User: The target is phosphoenolpyruvate--glycerone phosphotransferase from the Terrabacteria group, possibly a single domain: MVGLVIVSHSEKIAEGVRDLAKQIAGEAVRIEAAGGVADHKIGTDALRIEHAIRLADTGDGAVVLLDLGSAVLSTETALEFLDDARRGRVLIADAPLVEGTMTAAICASTGASLKEVVSAAKEACNANKL

The starting 74-residue minibinder is: QSLADRISSSYLKWTFRTAVKIAKRRGVDVDPDEALKNFPEEERERLKEAIEKAKKGDSDAALYVLRQLMKLFQ

The two are predicted to dock like this:
Amino acid sequence: MVGLVIVSHSEKIAEGVRDLAKQIAGEAVRIEAAGGVADHKIGTDALRIEHAIRLADTGDGAVVLLDLGSAVLSTETALEFLDDARRGRVLIADAPLVEGTMTAAICASTGASLKEVVSAAKEACNANKL
Amino acid sequence: QSLADRISSSYLKWTFRTAVKIAKRRGVDVDPDEALKNFPEEERERLKEAIEKAKKGDSDAALYVLRQLMKLFQ
């Protein structure tokens, strides 16, 4: 089953989005938060992201969702710490953080493939709030 | 209309509608009321009760119903 990694510059944002998605996906989907840096400060930490990826990927891969595009660099750094096989099954979704995570969690809970979960997350950008 | 339309929580309503869209993308058109037949008999009564509570606006019951329906896609 595809796992999820939620990256944010805020530890609280990453944990809050994880908690929201877990209500829907339950225990079937691994959803890991990787937000903030040491001492609860704002930023992204490549070692936290790597750890979250290792927990989220149980063999079927993981999708990474970001709060801001500046988190891409830390995420790509984290991918360099992974072996080639795992790195090849981790994808970054270009999606809104909250809607993308919720859509990805629902999709992953259906047993969808890595590519399907990423595609579903990206399509969340088409959902209007107004 | 559908169960989603009767859910008072906008978060859960959005979630149910999103789940239906994902099911259609995977070629599955799931009617929640017809899905009961796919569950073990001992779970059907609990699911029926939860569906009725969800229709009355019980958010915990609605979450339970949604999570049970997602198991059918695994």
């Amino acid at each position: 089953m595809v796992g999820l990694v939620i990256v944010s510059h805020s530890e609280k944002i990453a944990e809050g989005v994880r908690d929201l998605a877990k209500q829907i996906a339950g225990e079937a989907v691994r959803i890991e938060a990787a937000g903030g840096v040491a001492d609860h400060k704002i930023g992204t930490d490549a070692l936290r992201i790597e750890h979250a990826i290792r927990l989220a990927d149980t063999g079927d891969g993981a999708v990474v969702l970001l709060d801001l595009g500046s988190a891409v660099l830390s995420t790509e750094t984290a991918l360099e710490f992974l072996d080639d096989a795992r790195r090849g099954r981790v994808l970054i979704a270009d999606a809104p953080l909250v809607e993308g995570t919720m859509t990805a969690a629902i999709c992953a809970s259906t047993g969808a493939s890595l590519k399907e979960v990423v595609s579903a997350a990206k399509e969340a950008c088409n959902a209007n709030k107004l | 209309q559908s169960l989603a339309d009767r859910i008072s929580s906008s978060y859960l309503k959005w979630t149910f509608r999103t789940a239906v869209k994902i099911a259609k993308r995977r070629g599955v058109d799931v009617d929640p009321d017809e899905a009961l037949k796919n569950f073990p008999e001992e779970e059907r009564e609990r699911l029926k009760e939860a569906i009725e509570k969800a229709k009355k606006g019980d958010s915990d019951a609605a979450l339970y119903v949604l999570r049970q329906l997602m198991k059918l896609f695994q």

What is the site like?

Reply: It is mostly helical, with the target's nonpolar I24, M102 and I106 alongside its polar Q23, T103, S109 and T110 and acidic E99 and E123. Every structure and binding outcome here comes from computation, not measurement.

User: Could the binder changes I22Y, R25Y and R67F give a tighter hold on the target?

Reply: No, the predicted hold is looser. Aromatic rings enter helices 1 and 4, and two positive charges go. Neither this mutant nor the start docks reliably, so contacts cannot explain it. The start remains the running best.

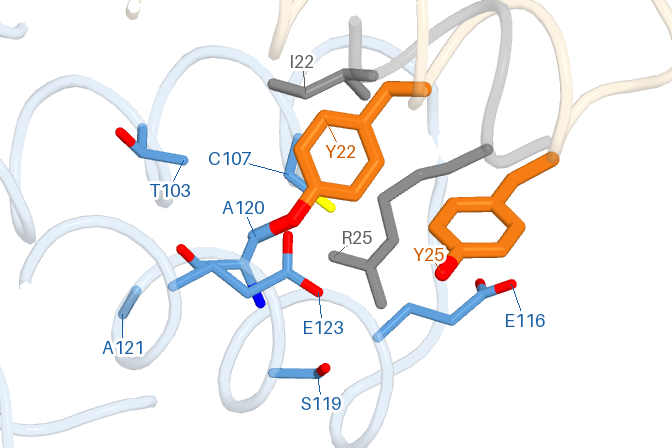
I22Y and R25Y near target T103, C107 and E123, with old side chains gray, new ones orange and target residues blue. Each close-up shows one of several predicted models, with close polar atoms joined by dashes; only those that persist from model to model count as bonds in the text.

User: How does the M70L mutant bind compared with the running best?

Reply: About the same, as modelled, so it is not kept. One nonpolar side chain replaces another in helix 4, and the binder's placement stays uncertain.

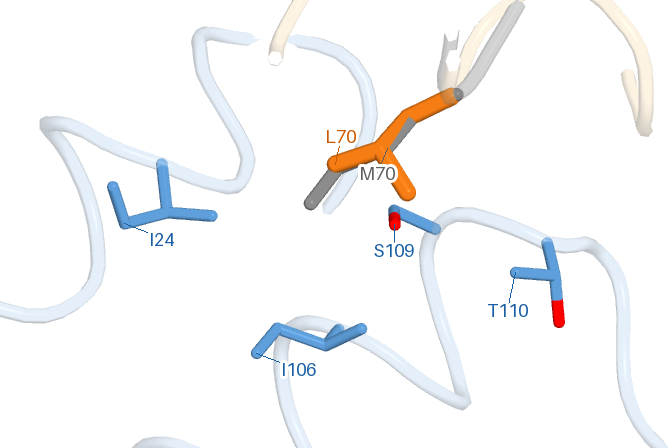
M70L near target I24, I106, S109 and T110.

User: Does the mutant with R26E and L63R bind more tightly than the running best?

Reply: No, less tightly in the prediction, and it is dropped. A charge reverses in helix 1 and another appears in helix 4, but without a dependable pose the cause is unclear.

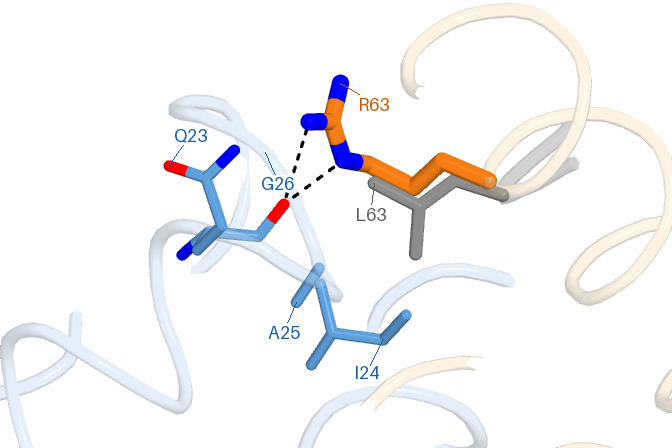
L63R near target Q23 and I24, with the old binder laid onto the new pose.

User: Are T15L and R67Q harmful or helpful to the complex?

Reply: Helpful, by prediction, and this becomes the running best. A definite pose emerges: binder L15 in helix 1 rests against target I24 and M102, while binder Q67 in helix 4 hydrogen-bonds to the backbone of target Q23. Leucine plausibly suits that greasy patch better than threonine, though the changes cannot be credited separately.

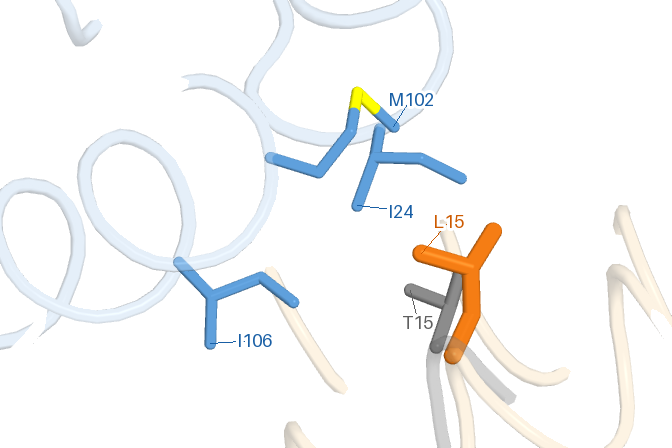
T15L near target I24, M102 and I106.

User: Is the mutant with R26H and Q67N worse at binding than the running best?

Reply: Yes, it is predicted to be far worse, loses its clear pose and is discarded. Binder R26 normally hydrogen-bonds to target T110 and forms a salt bridge with target E116, while binder Q67 reaches target Q23. The shorter replacements may not span those gaps.

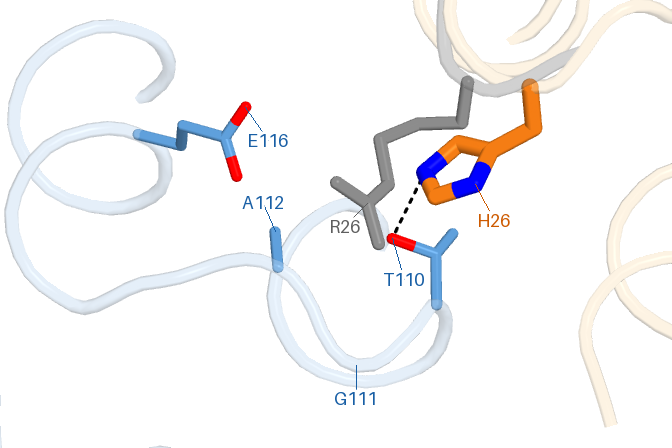
R26H near target T110, A112 and E116.

User: Could L15R, A19M and F73N tighten the hold?

Reply: No, the computed hold is far looser, with no settled placement, so none stays. Arginine brings charge to the nonpolar target I24 and M102, methionine adds bulk near target I106, and asparagine removes a helix 4 ring lying on target T110. Any could contribute.

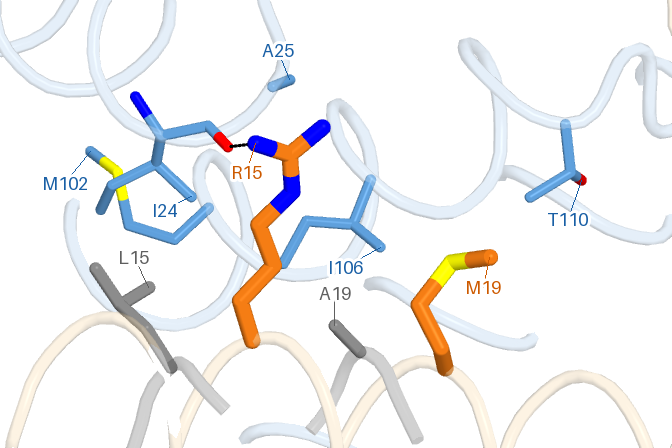
L15R and A19M near target I24, M102 and I106.

User: How does F73L compare with the running best?

Reply: Predicted binding is similar, and it is not adopted. Leucine leans on target T110 as phenylalanine does, suggesting that this contact needs no aromatic ring.

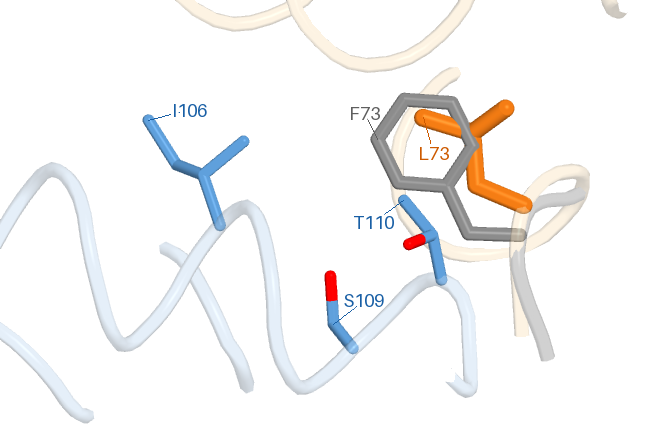
F73L near target I106, S109 and T110.

User: Does the K53R mutant bind more tightly?

Reply: No, about as tightly in the model, so binder K53 stays. Both side chains are positive, and neither steadily reaches the target from helix 3.

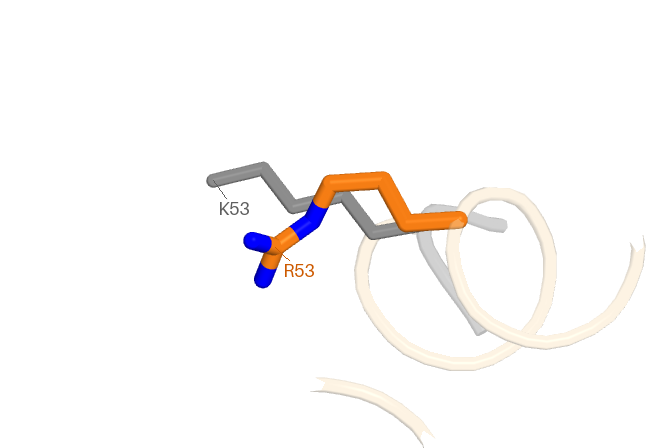
K53R, with no target residue close enough to draw.

User: Are A19I, L63I and Q74K harmful or helpful?

Reply: Harmful, as computed, and they are set aside. Binder I19 meets target I24 and I106, where alanine only grazes I106, and binder I63 still touches target Q23. But at the binder's tail, K74 loses glutamine's hydrogen bond to the backbone of target A25, and binder L15 leaves target M102. These losses may outweigh the gains, which include a hydrogen bond from binder Y11 to target Q23.

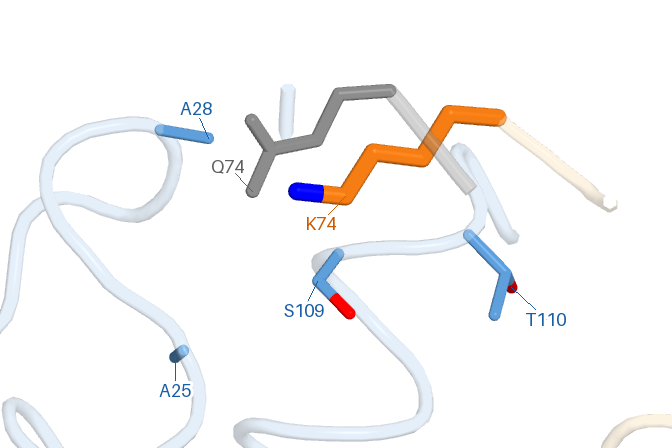
Q74K near target A25, A28, S109 and T110.

User: Is the mutant with L12F, M70L and F73L worse at binding?

Reply: No, it is predicted to be better and becomes the running best. Binder position 12 makes no lasting contact either way, and L73 stays on target T110. Binder L70 only brushes target I24 and I106, where methionine packs. Elsewhere, binder L15 loses target M102, while binder Q74 trades target A28 for T110 and a hydrogen bond to the S109 backbone. That shift may help, but no single change clearly explains the gain.

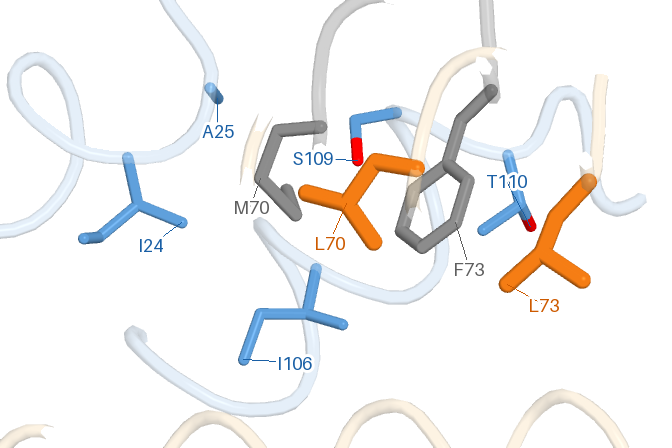
M70L and F73L near target I24, I106, S109 and T110.

User: Could L66K and L70I give a tighter hold?

Reply: No, a much looser one is expected, with no trustworthy pose, and both are dropped. Binder L66 in helix 4 sits against target I24, where burying lysine's charge is probably costly. Isoleucine may also fit poorly in place of the lightly touching binder L70.

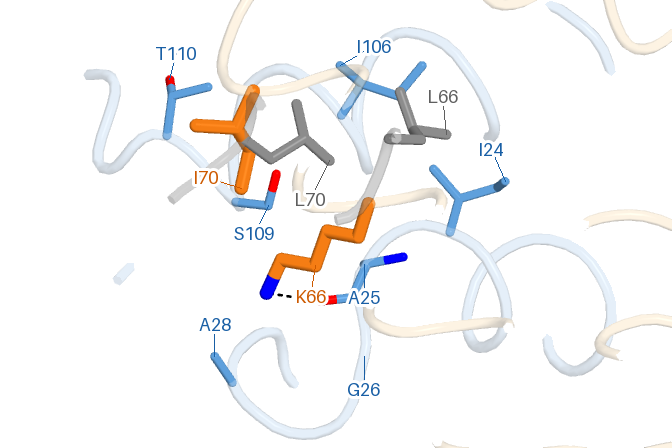
L66K and L70I near target I24, I106 and S109.

User: How does the mutant with L15S and T18I bind by comparison?

Reply: More weakly in the prediction, so the running best stands. Small, polar serine only skims target I24, which leucine covers. Binder I18 in helix 1 keeps threonine's contact with target I106 but not T103. Binder Q67 also loses its hydrogen bond to target Q23, although binder Y11 gains one there.

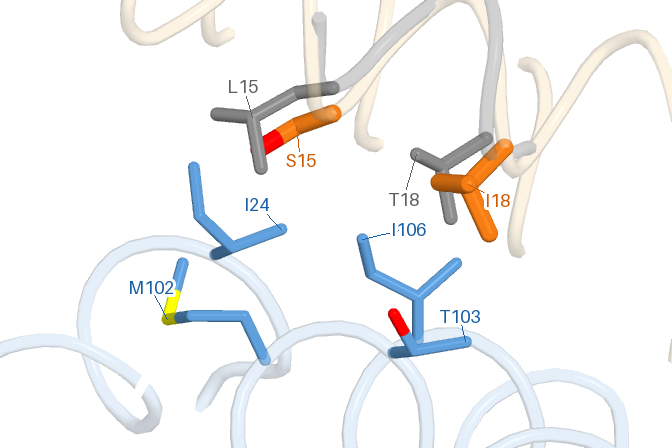
L15S and T18I near target I24, M102, T103 and I106.

User: Does the mutant with Q67I and L73R bind more tightly?

Reply: No, far less tightly as modelled, and it is rejected. Its docking becomes uncertain. Isoleucine's side chain cannot hydrogen-bond to the backbone of target Q23, and arginine puts charge where leucine meets target T110. Either could be responsible.

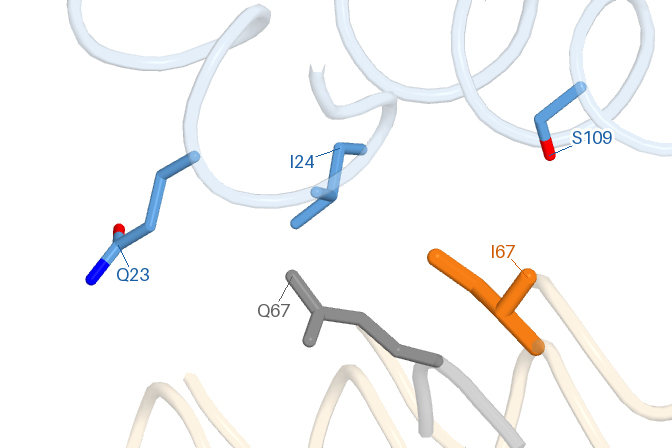
Q67I near target Q23, I24 and S109.

User: Is T18I alone harmful or helpful?

Reply: Helpful, by prediction, and it joins the running best. Isoleucine touches target T103 and I106 as threonine does, but offers more nonpolar surface. Binder L15 gains target M102 and I106, and binder I22 gains target T110. This points to L15S as the liability in the earlier pair.

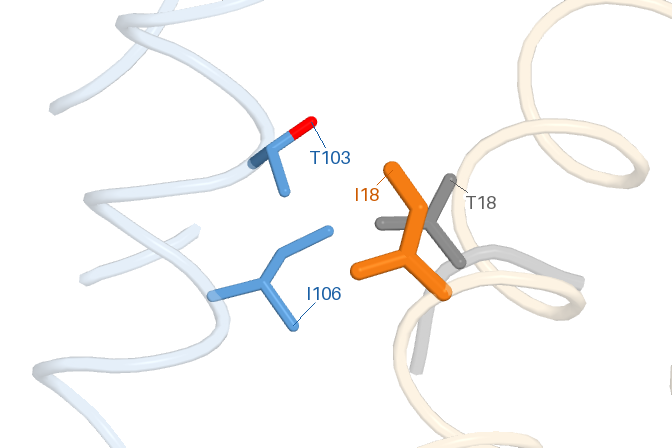
T18I near target T103 and I106.

User: Is the S59D mutant worse at binding?

Reply: No, it is computed to be roughly equivalent and is not carried forward. Neither serine nor aspartate at this helix 4 position steadily engages the target.

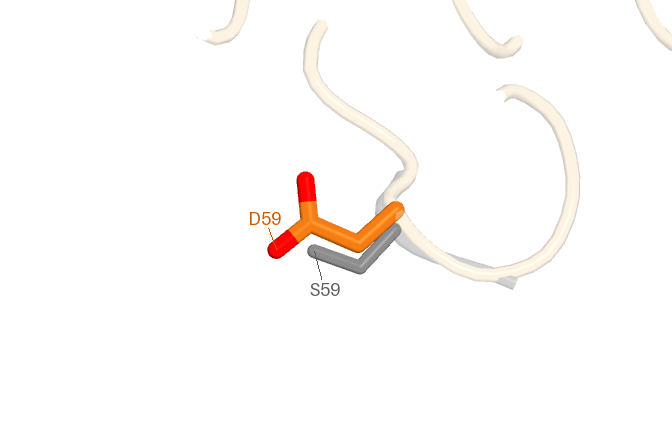
S59D, with no target residue near enough to show.

User: Could R6V and L47I strengthen the hold?

Reply: Yes, the predicted hold is tighter, and both enter the running best. Binder position 6 lies in a loop and 47 in helix 3. Neither makes a stable target contact before or after, so contacts leave the gain unexplained.

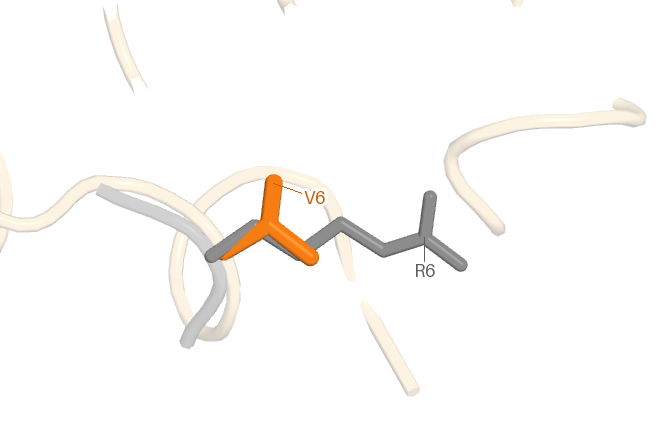
R6V, with no target residue within drawing range.

User: How does the mutant with K21R and Q74Y compare?

Reply: It is expected to bind far more weakly, lacks a reliable pose and is dropped. Binder K21 in helix 1 forms a salt bridge with target E123, and binder Q74 hydrogen-bonds to the backbone of target S109. Arginine keeps the charge, making bulky tyrosine the likelier cause, though that is not isolated.

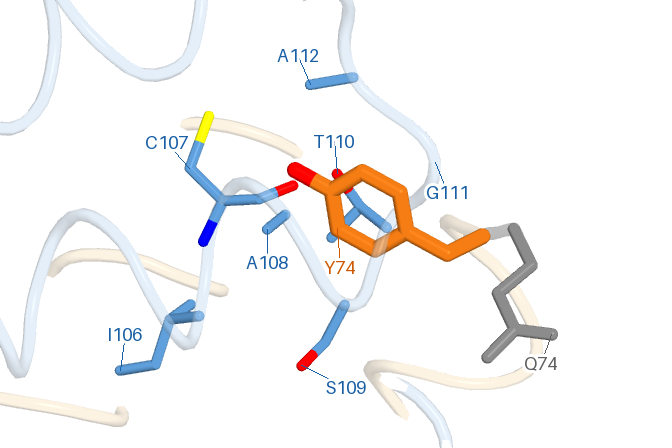
Q74Y near target S109 and T110, with the mutant laid onto the earlier design's pose.

User: Does the mutant with I22T and Q74F bind more tightly?

Reply: No, far less tightly by prediction, with no convincing placement, so neither is kept. Threonine shrinks the helix 1 side chain covering target C107 and T110, and phenylalanine lacks glutamine's amide for bonding to target S109. Both losses may matter.

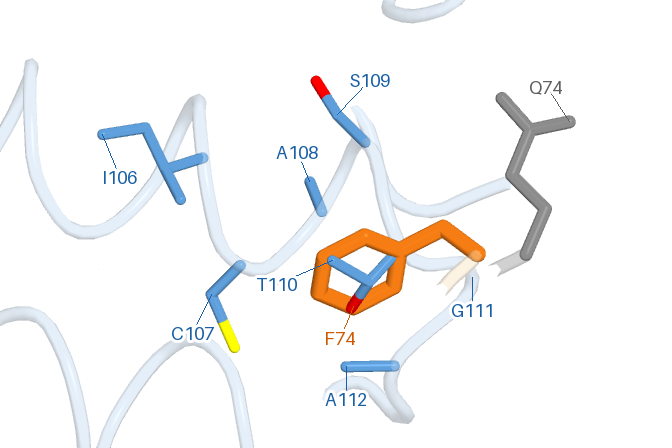
Q74F near target S109 and T110, with the mutant laid onto the earlier design's pose.

User: Which design is best overall?

Reply: The one carrying R6V, L12F, T15L, T18I, L47I, R67Q, M70L and F73L, which has a confidently modelled interface and far better predicted binding than the start: QSLADVISSSYFKWLFRIAVKIAKRRGVDVDPDEALKNFPEEERERIKEAIEKAKKGDSDAALYVLQQLLKLLQ

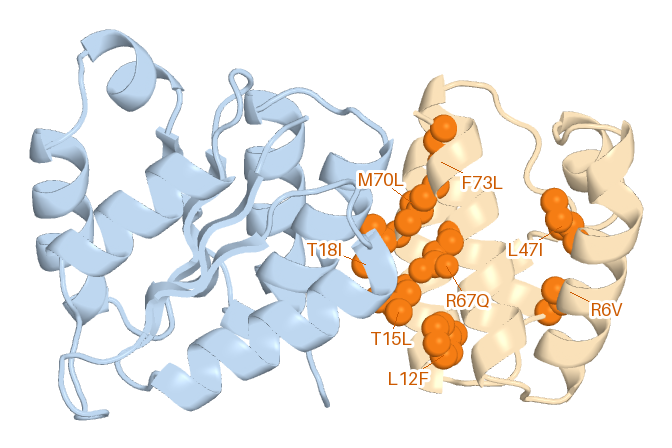
The final complex, target pale blue and binder pale orange, with side chains that differ from the start as orange spheres.

User: What does this target want from a binder?

Reply: The predictions favor a nonpolar face built from helices 1 and 4. In helix 1, binder W14 covers target E99 and M102, while binder L15, I18 and I22 span target I24, M102, T103, I106, C107 and T110. Isoleucine at 18 is the only gain shown by a lone change. In helix 4, binder L63 and L66 meet target I24, binder L70 meets target S109, and leucine or phenylalanine at 73 suits target T110.

Around that face, they favor long polar side chains: binder Q67, Q74 and R26 hydrogen-bond to the backbones of target Q23, S109 and T110 respectively, and binder K21 pairs with target E123.

They disfavor serine at binder position 15, positive charge at 15, 66 or 73, shorter residues at 26 and 67, and replacing either glutamine, particularly with an aromatic ring at 74. Those warnings come from combined changes, so each remains an inference.